# Reshaping a minibinder for a SLATT domain protein

A tryptophan juts from one helix of the target, offering its broad ring to a binding partner. The target is a SLATT domain-containing protein from an Acidimicrobiia bacterium, and the partner is a helical minibinder of 73 residues. All structures and binding outcomes here come from computation, not measurement.

Target sequence: MRYAFLLNSVRKVLGDEATIHDAVYMWTRHKWVWPFGSAVFAGALLFAPVFGIDDWPTRTVIGAALAAVAIMAATEYRVLAQVDSGLTLLDASKIRQVATGLKEQLPRDVELSPAGGSMLASDWQVGQVRYTVPRSSENAMTRIVASRSR

Starting binder: DDYDDEDEEEEELLEDLEDHIRNLENKGNTPVASSASFVLRLAKEFGLSPAQRIFLAYTVFEFFDEFGAALDD

This is the structural model for those sequences.
């Protein structure tokens, strides 16, 4: 379901005449995001007693949750689309997880390589930028890589 | 054949995530486990999609990992 919405969003951005073979939803984060998240965490720890929350485990849990939300809000989201002309990078919505606009056309020989991973997502090097690809989009990324090496 | 595999896949990921959180708690990583569990519950209460809930839990794991690296500095 979400993959079909992703494909339709890419088609709307690129035009009805574009042939879309695959699309990958992914994100990247700027290095200032982590100081920002840490500041939110510290602020949440400081303000927790105002709400009657005194125990350190509960303060830590709430602080980490608020930091995660802040980091999510500061994270940049992209779609990597495979089209007939090559790979195209599009801007994406944080909320609907769909493409919203064209960002750039990537070189045909752009680097696409695995750079790590976890049970929830994998890291991929796309050119000079490292992106995190959620598991729901990982199969599409693997298909794009496989099609290029054949 | 005709059913929506995307919703089923995300539910399987949520189940795997909840199992991982229990494993962290059993290993004594209680702050990480409790924070991820709380974020998942909170996101569900606010009506976020399964994908957004998974993303927030992943971000909690990254935050603790990054926080640990910062302490080394």
């Amino acid at each position: 379901m979400r993959y079909a919405f992703l494909l339709n969003s890419v088609r709307k951005v690129l035009g009805d005449e574009a042939t879309i073979h695959d699309a990958v939803y992914m994100w990247t984060r700027h290095k200032w995001v982590w100081p920002f998240g840490s500041a939110v965490f510290a602020g949440a720890l400081l303000f927790a007693p105002v709400f009657g929350i005194d125990d350190w485990p509960t303060r830590t849990v709430i602080g980490a949750a608020l930091a995660a939300v802040a980091i999510m809000a500061a994270t940049e989201y992209r779609v990597l689309a495979q089209v007939d002309s090559g790979l195209t990078l599009l801007d994406a919505s944080k909320i609907r997880q769909v493409a919203t606009g064209l960002k750039e056309q990537l070189p045909r020989d752009v680097e696409l390589s695995p750079a790590g991973g976890s049970m929830l997502a994998s890291d991929w090097q796309v050119g000079q930028v490292r992106y995190t690809v959620p598991r729901s989009s990982e199969n599409a990324m693997t298909r794009i890589v496989a099609s290029r090496s054949r | 054949d005709d059913y929506d595999d995307e919703d089923e896949e995300e539910e399987e990921l949520l189940e795997d995530l909840e199992d991982h959180i229990r494993n962290l708690e059993n290993k004594g990583n209680t702050p990480v486990a409790s924070s991820a569990s709380f974020v998942l519950r909170l996101a569900k209460e606010f009506g976020l999609s399964p994908a957004q809930r998974i993303f927030l839990a992943y971000t909690v794991f990254e935050f603790f990992d990054e926080f640990g690296a910062a302490l080394d500095d």

Each round makes replacements in the binder and compares the result with the working design, the best version so far.

## Round 1: Pro31 to Leu

Q: Is binding increased, decreased or unchanged by Pro31 to Leu?

A: Increased, in the prediction. On the binder's second helix, proline only grazes target Thr60, while leucine rests against both Thr60 and Pro57. Its longer nonpolar side chain probably covers surface that proline cannot reach. Leu31 joins the working design.

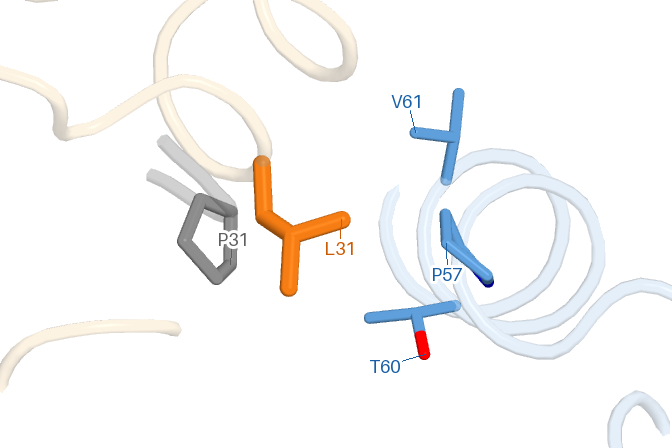
Pro31 to Leu, with the old side chain gray, the new one orange, and target Pro57, Thr60 and Val61 blue. Only one of the repeated predictions is pictured each time, with dashes for its possible hydrogen bonds; the text follows the consensus of the predictions, so the two can differ.

## Round 2: Glu62 to Asp, Glu66 to Gln

Q: How is binding affected by Glu62 to Asp and Glu66 to Gln?

A: It isn't, really, as modelled. Both third-helix positions still lie against target Trp34, and the shorter acid keeps the salt bridge to target Arg29. The working design stands.

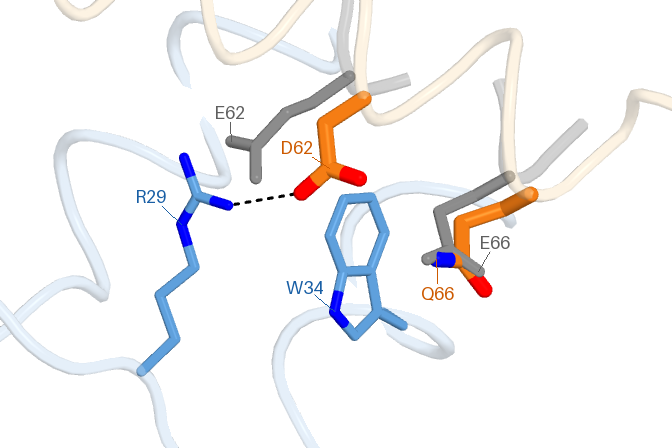
Glu62 to Asp and Glu66 to Gln beside target Arg29 and Trp34.

## Round 3: Phe55 to His, Tyr58 to Leu

Q: What do Phe55 to His and Tyr58 to Leu mean for target engagement?

A: Probably stronger engagement. On the third helix, His55 gives up target Thr75 but stays against Trp27, Met72 and Tyr77, adding a hydrogen bond to that tyrosine. Leu58 keeps target Leu120 while releasing Trp27 and Ala121. A polar ring may suit this partly polar patch, though either replacement could be responsible. Both carry forward.

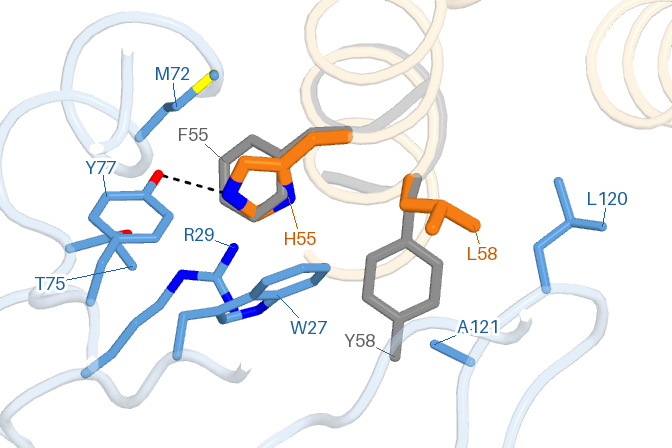
Phe55 to His and Tyr58 to Leu among target Trp27, Met72, Tyr77 and Leu120.

## Round 4: Glu9 to Leu, Glu10 to Asp, Asn23 to Asp

Q: How do Glu9 to Leu, Glu10 to Asp and Asn23 to Asp look for binding?

A: Promising: predicted binding improves. On the first helix, Leu9 settles onto target Ser136, which glutamate only brushed. Position 10, previously unengaged, forms a salt bridge with target Arg2 and a hydrogen bond with Ser136. Binder Glu6 also picks up target Arg2, Ser136 and Ser137, while position 23 remains free. This polar network plausibly explains the gain, but no replacement is tested alone. All three stay.

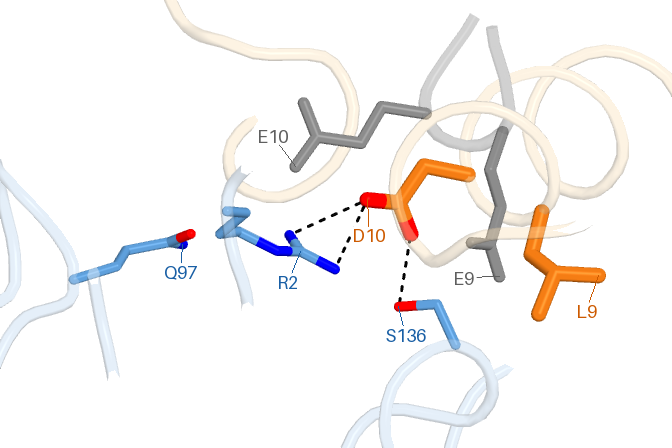
Glu10 to Asp and Glu9 to Leu near target Arg2, Gln97 and Ser136.

## Round 5: Asp7 to Glu, Leu56 to Ser

Q: After Asp7 to Glu and Leu56 to Ser, how well does the design bind?

A: Probably better than before. Position 7 trades a faint touch on target Arg2 for one on Met1. On the third helix, Ser56 keeps target Met72 but leaves Ala68 and Val69. Binder Thr59 now reaches target Met72, and binder Glu6 meets target Tyr3. Perhaps the smaller side chain lets the helix settle differently. Both replacements are adopted.

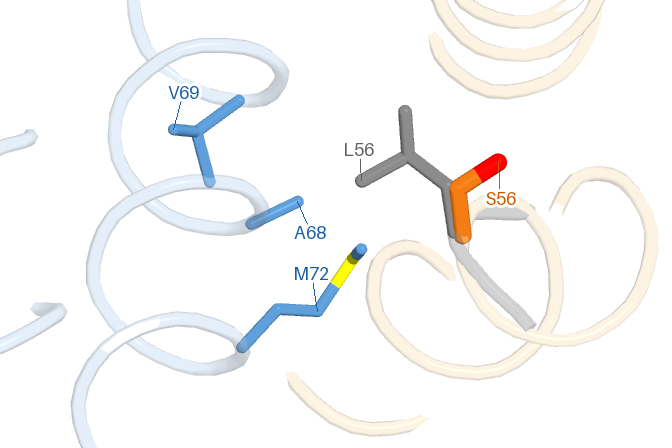
Leu56 to Ser facing target Ala68, Val69 and Met72.

## Round 6: Asp10 to Phe

Q: Could you say whether Asp10 to Phe is favorable for binding?

A: No, it is predicted to be strongly unfavorable. Phenylalanine leans on target Ser136 but cannot supply aspartate's hydrogen bond or its salt bridge to target Arg2. Binder Glu6 loses that arginine too, suggesting that the two acids work together. Asp10 stays.

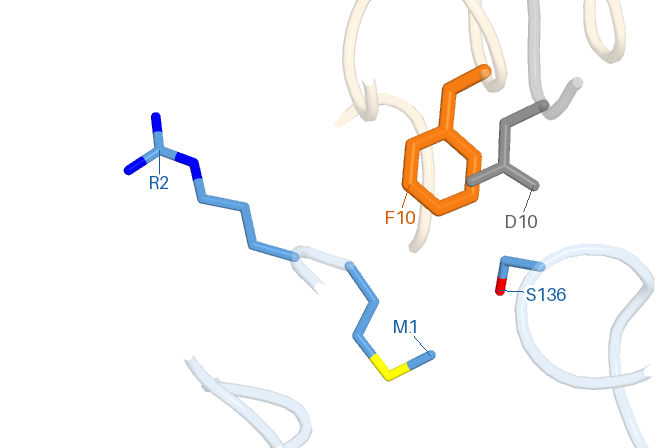
Asp10 to Phe beside target Met1, Arg2 and Ser136.

## Round 7: Leu31 to Asp, Thr59 to Asp

Q: Do Leu31 to Asp and Thr59 to Asp leave binding increased, decreased or unchanged?

A: Sharply decreased, by prediction. The binder can no longer be placed reliably, so its new contacts are unknown. Previously, Leu31 covered target Pro57 and Thr60, while Thr59 hydrogen-bonded to target Arg29 amid Ala68, Ile71 and Met72. Burying charges against such largely nonpolar surfaces is probably costly. Neither is kept.

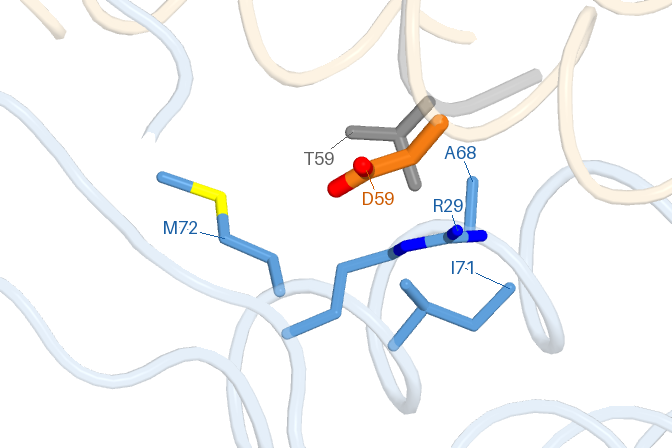
Thr59 to Asp with target Arg29, Ala68, Ile71 and Met72.

## Round 8: Tyr3 to Phe

Q: How does Tyr3 to Phe affect binding?

A: Hardly at all, as computed. This binder loop residue still meets the target's own Tyr3 and adds target Arg143, so its hydroxyl seems dispensable. The working design keeps tyrosine.

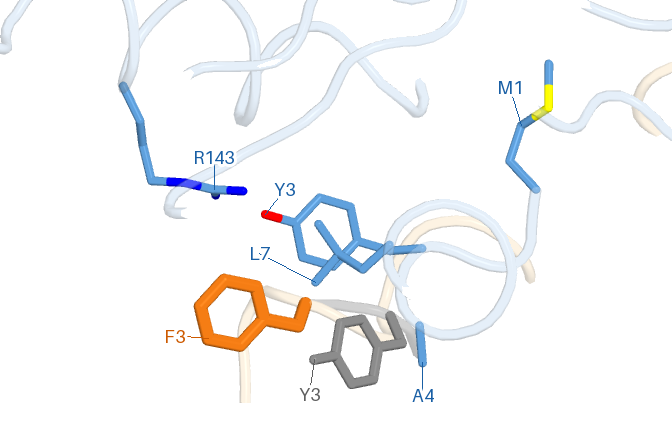
Binder Tyr3 to Phe near target Met1, Tyr3, Ala4 and Arg143.

## Round 9: Asp10 to Gln, Val60 to Leu

Q: What follows for target engagement from Asp10 to Gln and Val60 to Leu?

A: Probably much weaker engagement. Leu60, on the third helix, sits more fully against target Ala64 and Ala68 than valine does. However, neutral Gln10 merely skims target Ser136, and both salt bridges to target Arg2 vanish. Round 6 makes the missing charge the likelier cause. Both replacements are dropped.

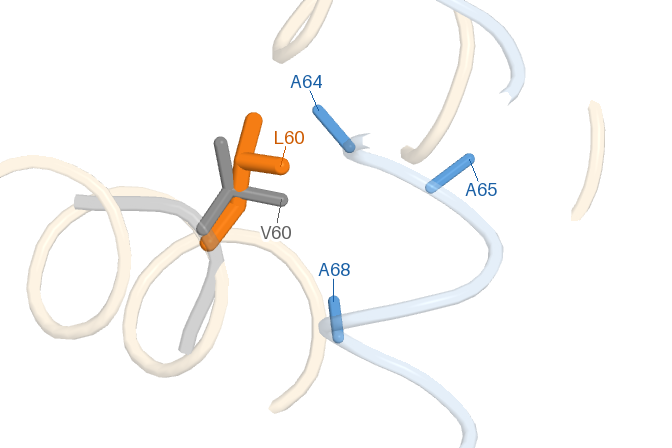
Val60 to Leu opposite target Ala64, Ala65 and Ala68.

## Round 10: Glu6 to Asp, Glu7 to Asp, Gln52 to His

Q: How does binding look with Glu6 to Asp, Glu7 to Asp and Gln52 to His?

A: Poor; modelled binding deteriorates. Asp6 touches target Met1 in place of Arg2, Tyr3, Ser136 and Ser137. Asp7 disengages, and binder Asp10 loses its polar links. On the third helix, His52 retains a backbone hydrogen bond to target Lys94 but not Ile95. Shorter reach at position 6 may contribute. None carries forward.

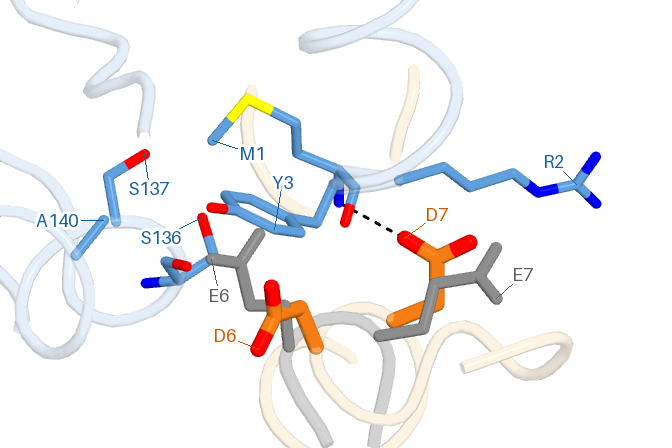
Glu6 to Asp and Glu7 to Asp near target Met1, Arg2, Ser136 and Ser137.

## Round 11: Asp2 to Asn, Asp16 to Val

Q: How well does the design bind after Asp2 to Asn and Asp16 to Val?

A: Probably about as well as before. Loop position 2 has no lasting partner either way, and first-helix position 16 still just brushes target Met119. The working design is unchanged.

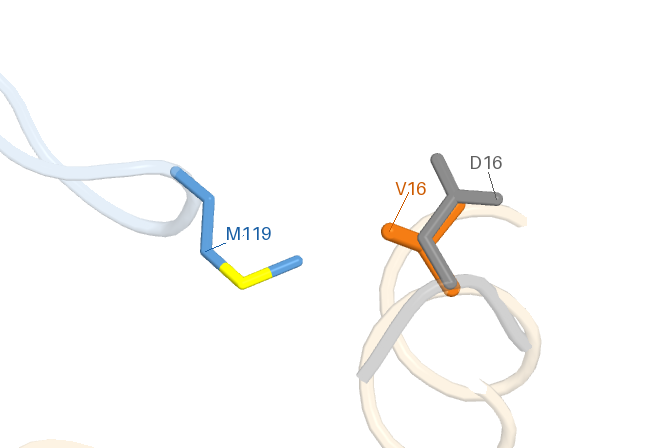
Asp16 to Val beside target Met119.

## Round 12: Ile54 to Tyr, Phe63 to Leu

Q: Is Ile54 to Tyr with Phe63 to Leu a favorable change?

A: No, the prediction is highly unfavorable. On the third helix, Tyr54 keeps target Leu120, bonds to its backbone and reaches Pro134. Leu63 holds target Phe41 and Ala67 but exchanges Ser38 and Ile71 for Trp34 and Ala64. Despite new hydrogen bonds nearby, binder Glu6 loses target Arg2, Ser136 and Ser137, so the altered bulk may shift the whole binder. Both are discarded.

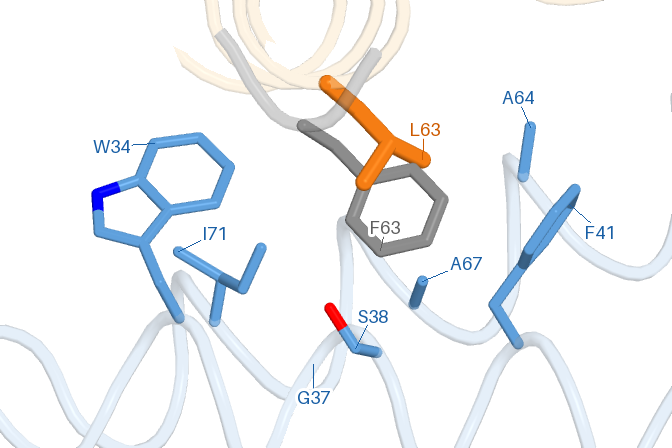
Phe63 to Leu among target Trp34, Ser38, Phe41, Ala67 and Ile71.

## Round 13: Leu17 to Met, Ser34 to Met, Glu62 to Asp

Q: Is binding increased, decreased or unchanged with Leu17 to Met, Ser34 to Met and Glu62 to Asp?

A: Decreased, as computed. Met17 preserves contact with target Leu120, Met34 firms up a light touch on target Val61, and Asp62 retains target Arg29 and Trp34. Farther off, binder Glu6 leaves target Ser136 and Ser137 and yields its Arg2 bridge to binder Glu7. That rearrangement may matter, since the local contacts show no obvious fault. None is retained.

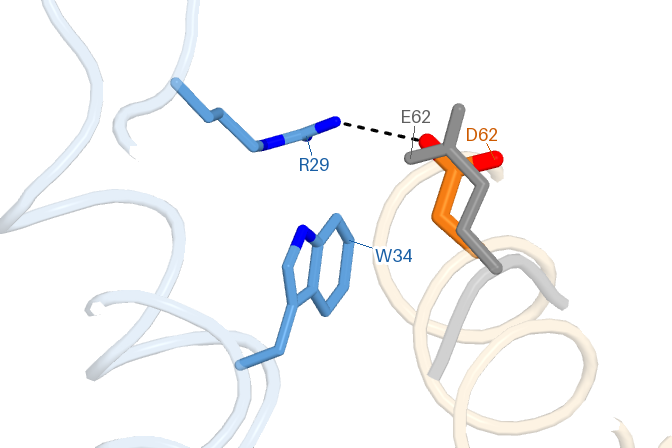
Glu62 to Asp next to target Arg29 and Trp34.

## Round 14: Glu66 to Asp

Q: How is binding affected by Glu66 to Asp?

A: Negatively, in the prediction. Either acid lies against target Trp34, so the contacts do not explain the decline. Glutamine's tolerance in round 2 hints that length matters more than charge here. Glu66 remains.

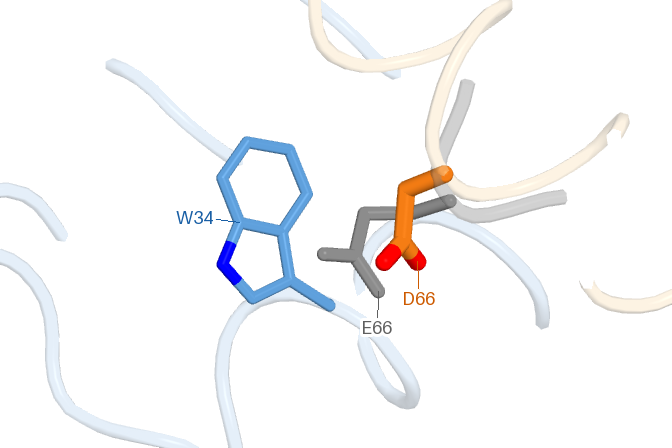
Glu66 to Asp beside target Trp34.

## Round 15: Asp10 to Glu, Ser35 to His

Q: What should Asp10 to Glu and Ser35 to His do to target engagement?

A: Probably weaken it greatly. No dependable bound arrangement emerges. Glutamate may disrupt Asp10's links to target Arg2 and Ser136, although the starting binder docks with Glu10. Histidine may also crowd the second helix, where serine lightly touches target Thr60, Val61 and Ala64. Neither is adopted.

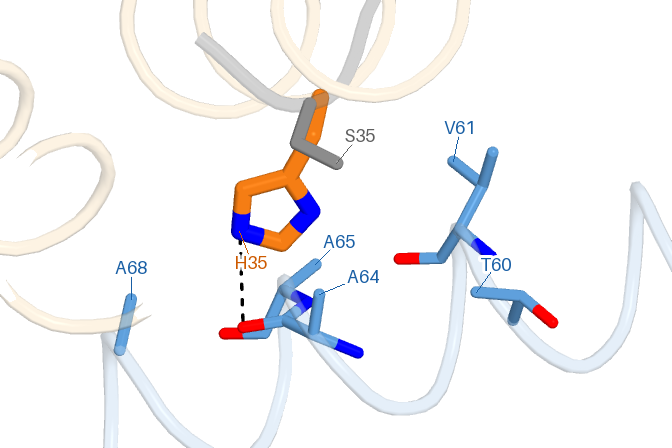
Ser35 to His with target Thr60, Val61 and Ala64.

## Round 16: Glu7 to Ile, Leu58 to Ile, Val60 to Ile

Q: How do Glu7 to Ile, Leu58 to Ile and Val60 to Ile look for binding?

A: Very poor; predicted binding falls steeply. Ile7 loses a glancing contact with target Met1, Ile58 keeps target Trp27 and Leu120, and Ile60 presses closer to target Ala64 and Ala68. Binder Glu6 again parts from target Arg2, Ser136 and Ser137, a plausible cause that cannot be traced to one replacement. The working design stands.

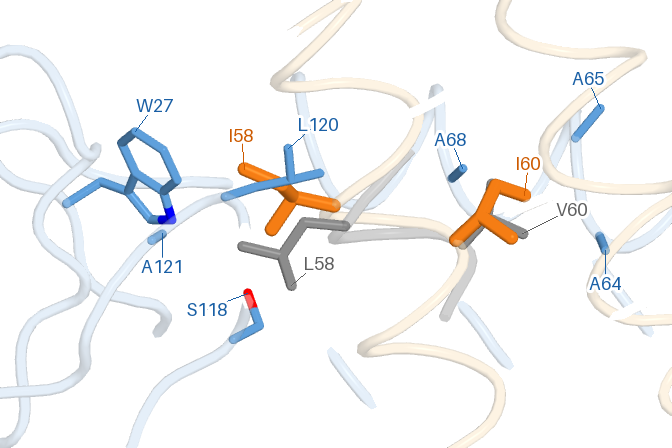
Leu58 to Ile and Val60 to Ile among target Trp27, Ala64, Ala68 and Leu120.

## Round 17: Asp5 to Glu, Ser34 to Ala, Phe46 to Glu

Q: After Asp5 to Glu, Ser34 to Ala and Phe46 to Glu, how well does the design bind?

A: Probably better than before. First-helix Glu5 gains a hydrogen bond to target Asn139, where aspartate had no stable partner. On the second helix, position 34 still grazes target Val61 and position 46 stays clear. Binder Phe64 also regains target Thr60. Glu5's extra reach may help, but the gain belongs to the trio, which enters the working design.

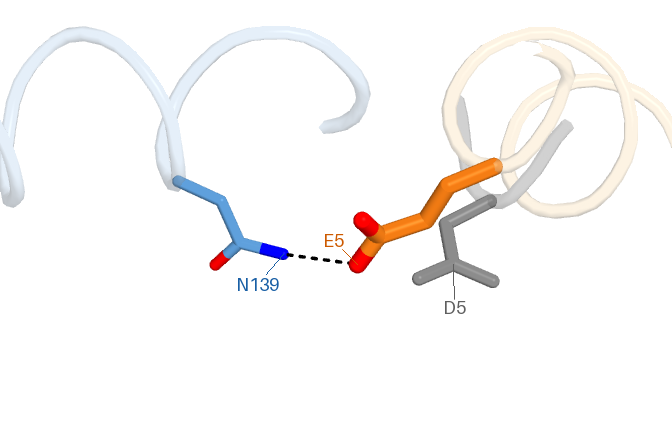
Asp5 to Glu beside target Asn139.

## Round 18: Arg41 to Asp

Q: Would Arg41 to Asp be favorable for binding?

A: It is predicted to be neutral, neither helpful nor harmful. Neither side chain steadily meets the target from this second-helix position, which probably explains why charge reversal is tolerated, although binder Tyr3 slips off target Ala4. Arg41 stays.

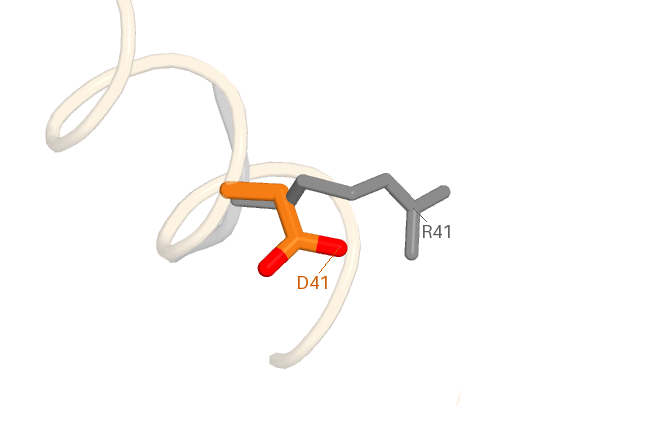
Arg41 to Asp, with no target residue near enough to draw.

## Round 19: Glu18 to Lys, His20 to Tyr, Arg53 to Ile

Q: Do Glu18 to Lys, His20 to Tyr and Arg53 to Ile leave binding increased, decreased or unchanged?

A: Greatly decreased, as modelled. Tyr20 rests on target Met119 as histidine does, and positions 18 and 53 remain off the interface. Binder Glu5 loses target Asn139, Glu6 loses target Ser137, and Gln52 switches its backbone bond from target Ile95 to Lys94. The damage may be indirect, perhaps through altered charge interactions within the binder. None is kept.

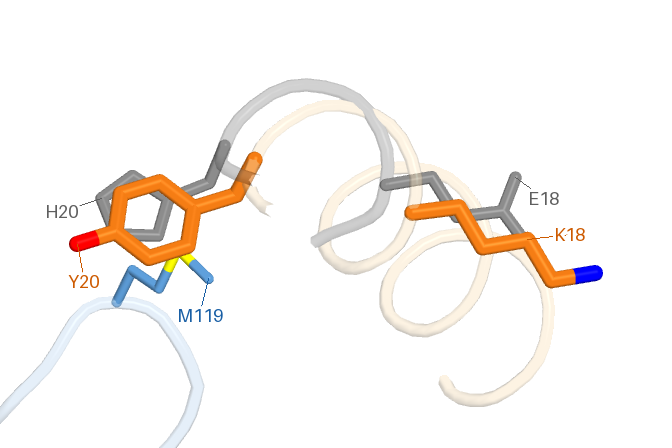
His20 to Tyr and Glu18 to Lys with target Met119.

## What this target wants

The best design overall comes from round 17 and includes the replacements of rounds 1, 3, 4 and 5. It is predicted to bind far better than the start, with a confidently modelled interface.

Final binder: DDYDEEEELDEELLEDLEDHIRDLENKGNTLVAASASFVLRLAKEEGLSPAQRIHSALTVFEFFDEFGAALDD

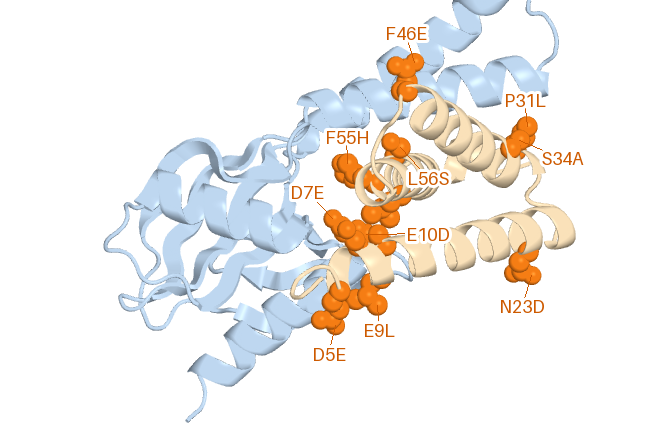
The final complex, with the target pale blue, the binder pale orange and side chains that differ from the start as orange spheres.

On the binder's first helix, the predictions favor acids of particular lengths. Glu6 and Asp10 share target Arg2 and bond to the nearby serines, Glu5 reaches target Asn139, and nonpolar Leu9 covers target Ser136.

Elsewhere they favor mostly hydrophobic side chains: Leu31 on target Pro57 and Thr60, Phe38 and Val39 on target Ala65, Phe63 against target Phe41 and Ile71, and Leu17, Ile54, Leu58 and Phe61 around target Leu120. Polar residues complete the fit, with His55 bonding to target Tyr77, small Ser56 beside target Met72, Thr59 and Glu62 holding target Arg29, and a long side chain at position 66 lying on target Trp34.

The predictions disfavor removing the acid at binder position 10 or shortening Glu66. Combined replacements also counsel caution with charge at 31 and 59, extra bulk at 35, 54 and 60, and smaller side chains at 6 and 63. The most frequent warning sign is loss of the bridge between binder Glu6 and target Arg2, even when a distant replacement seems to fit well locally.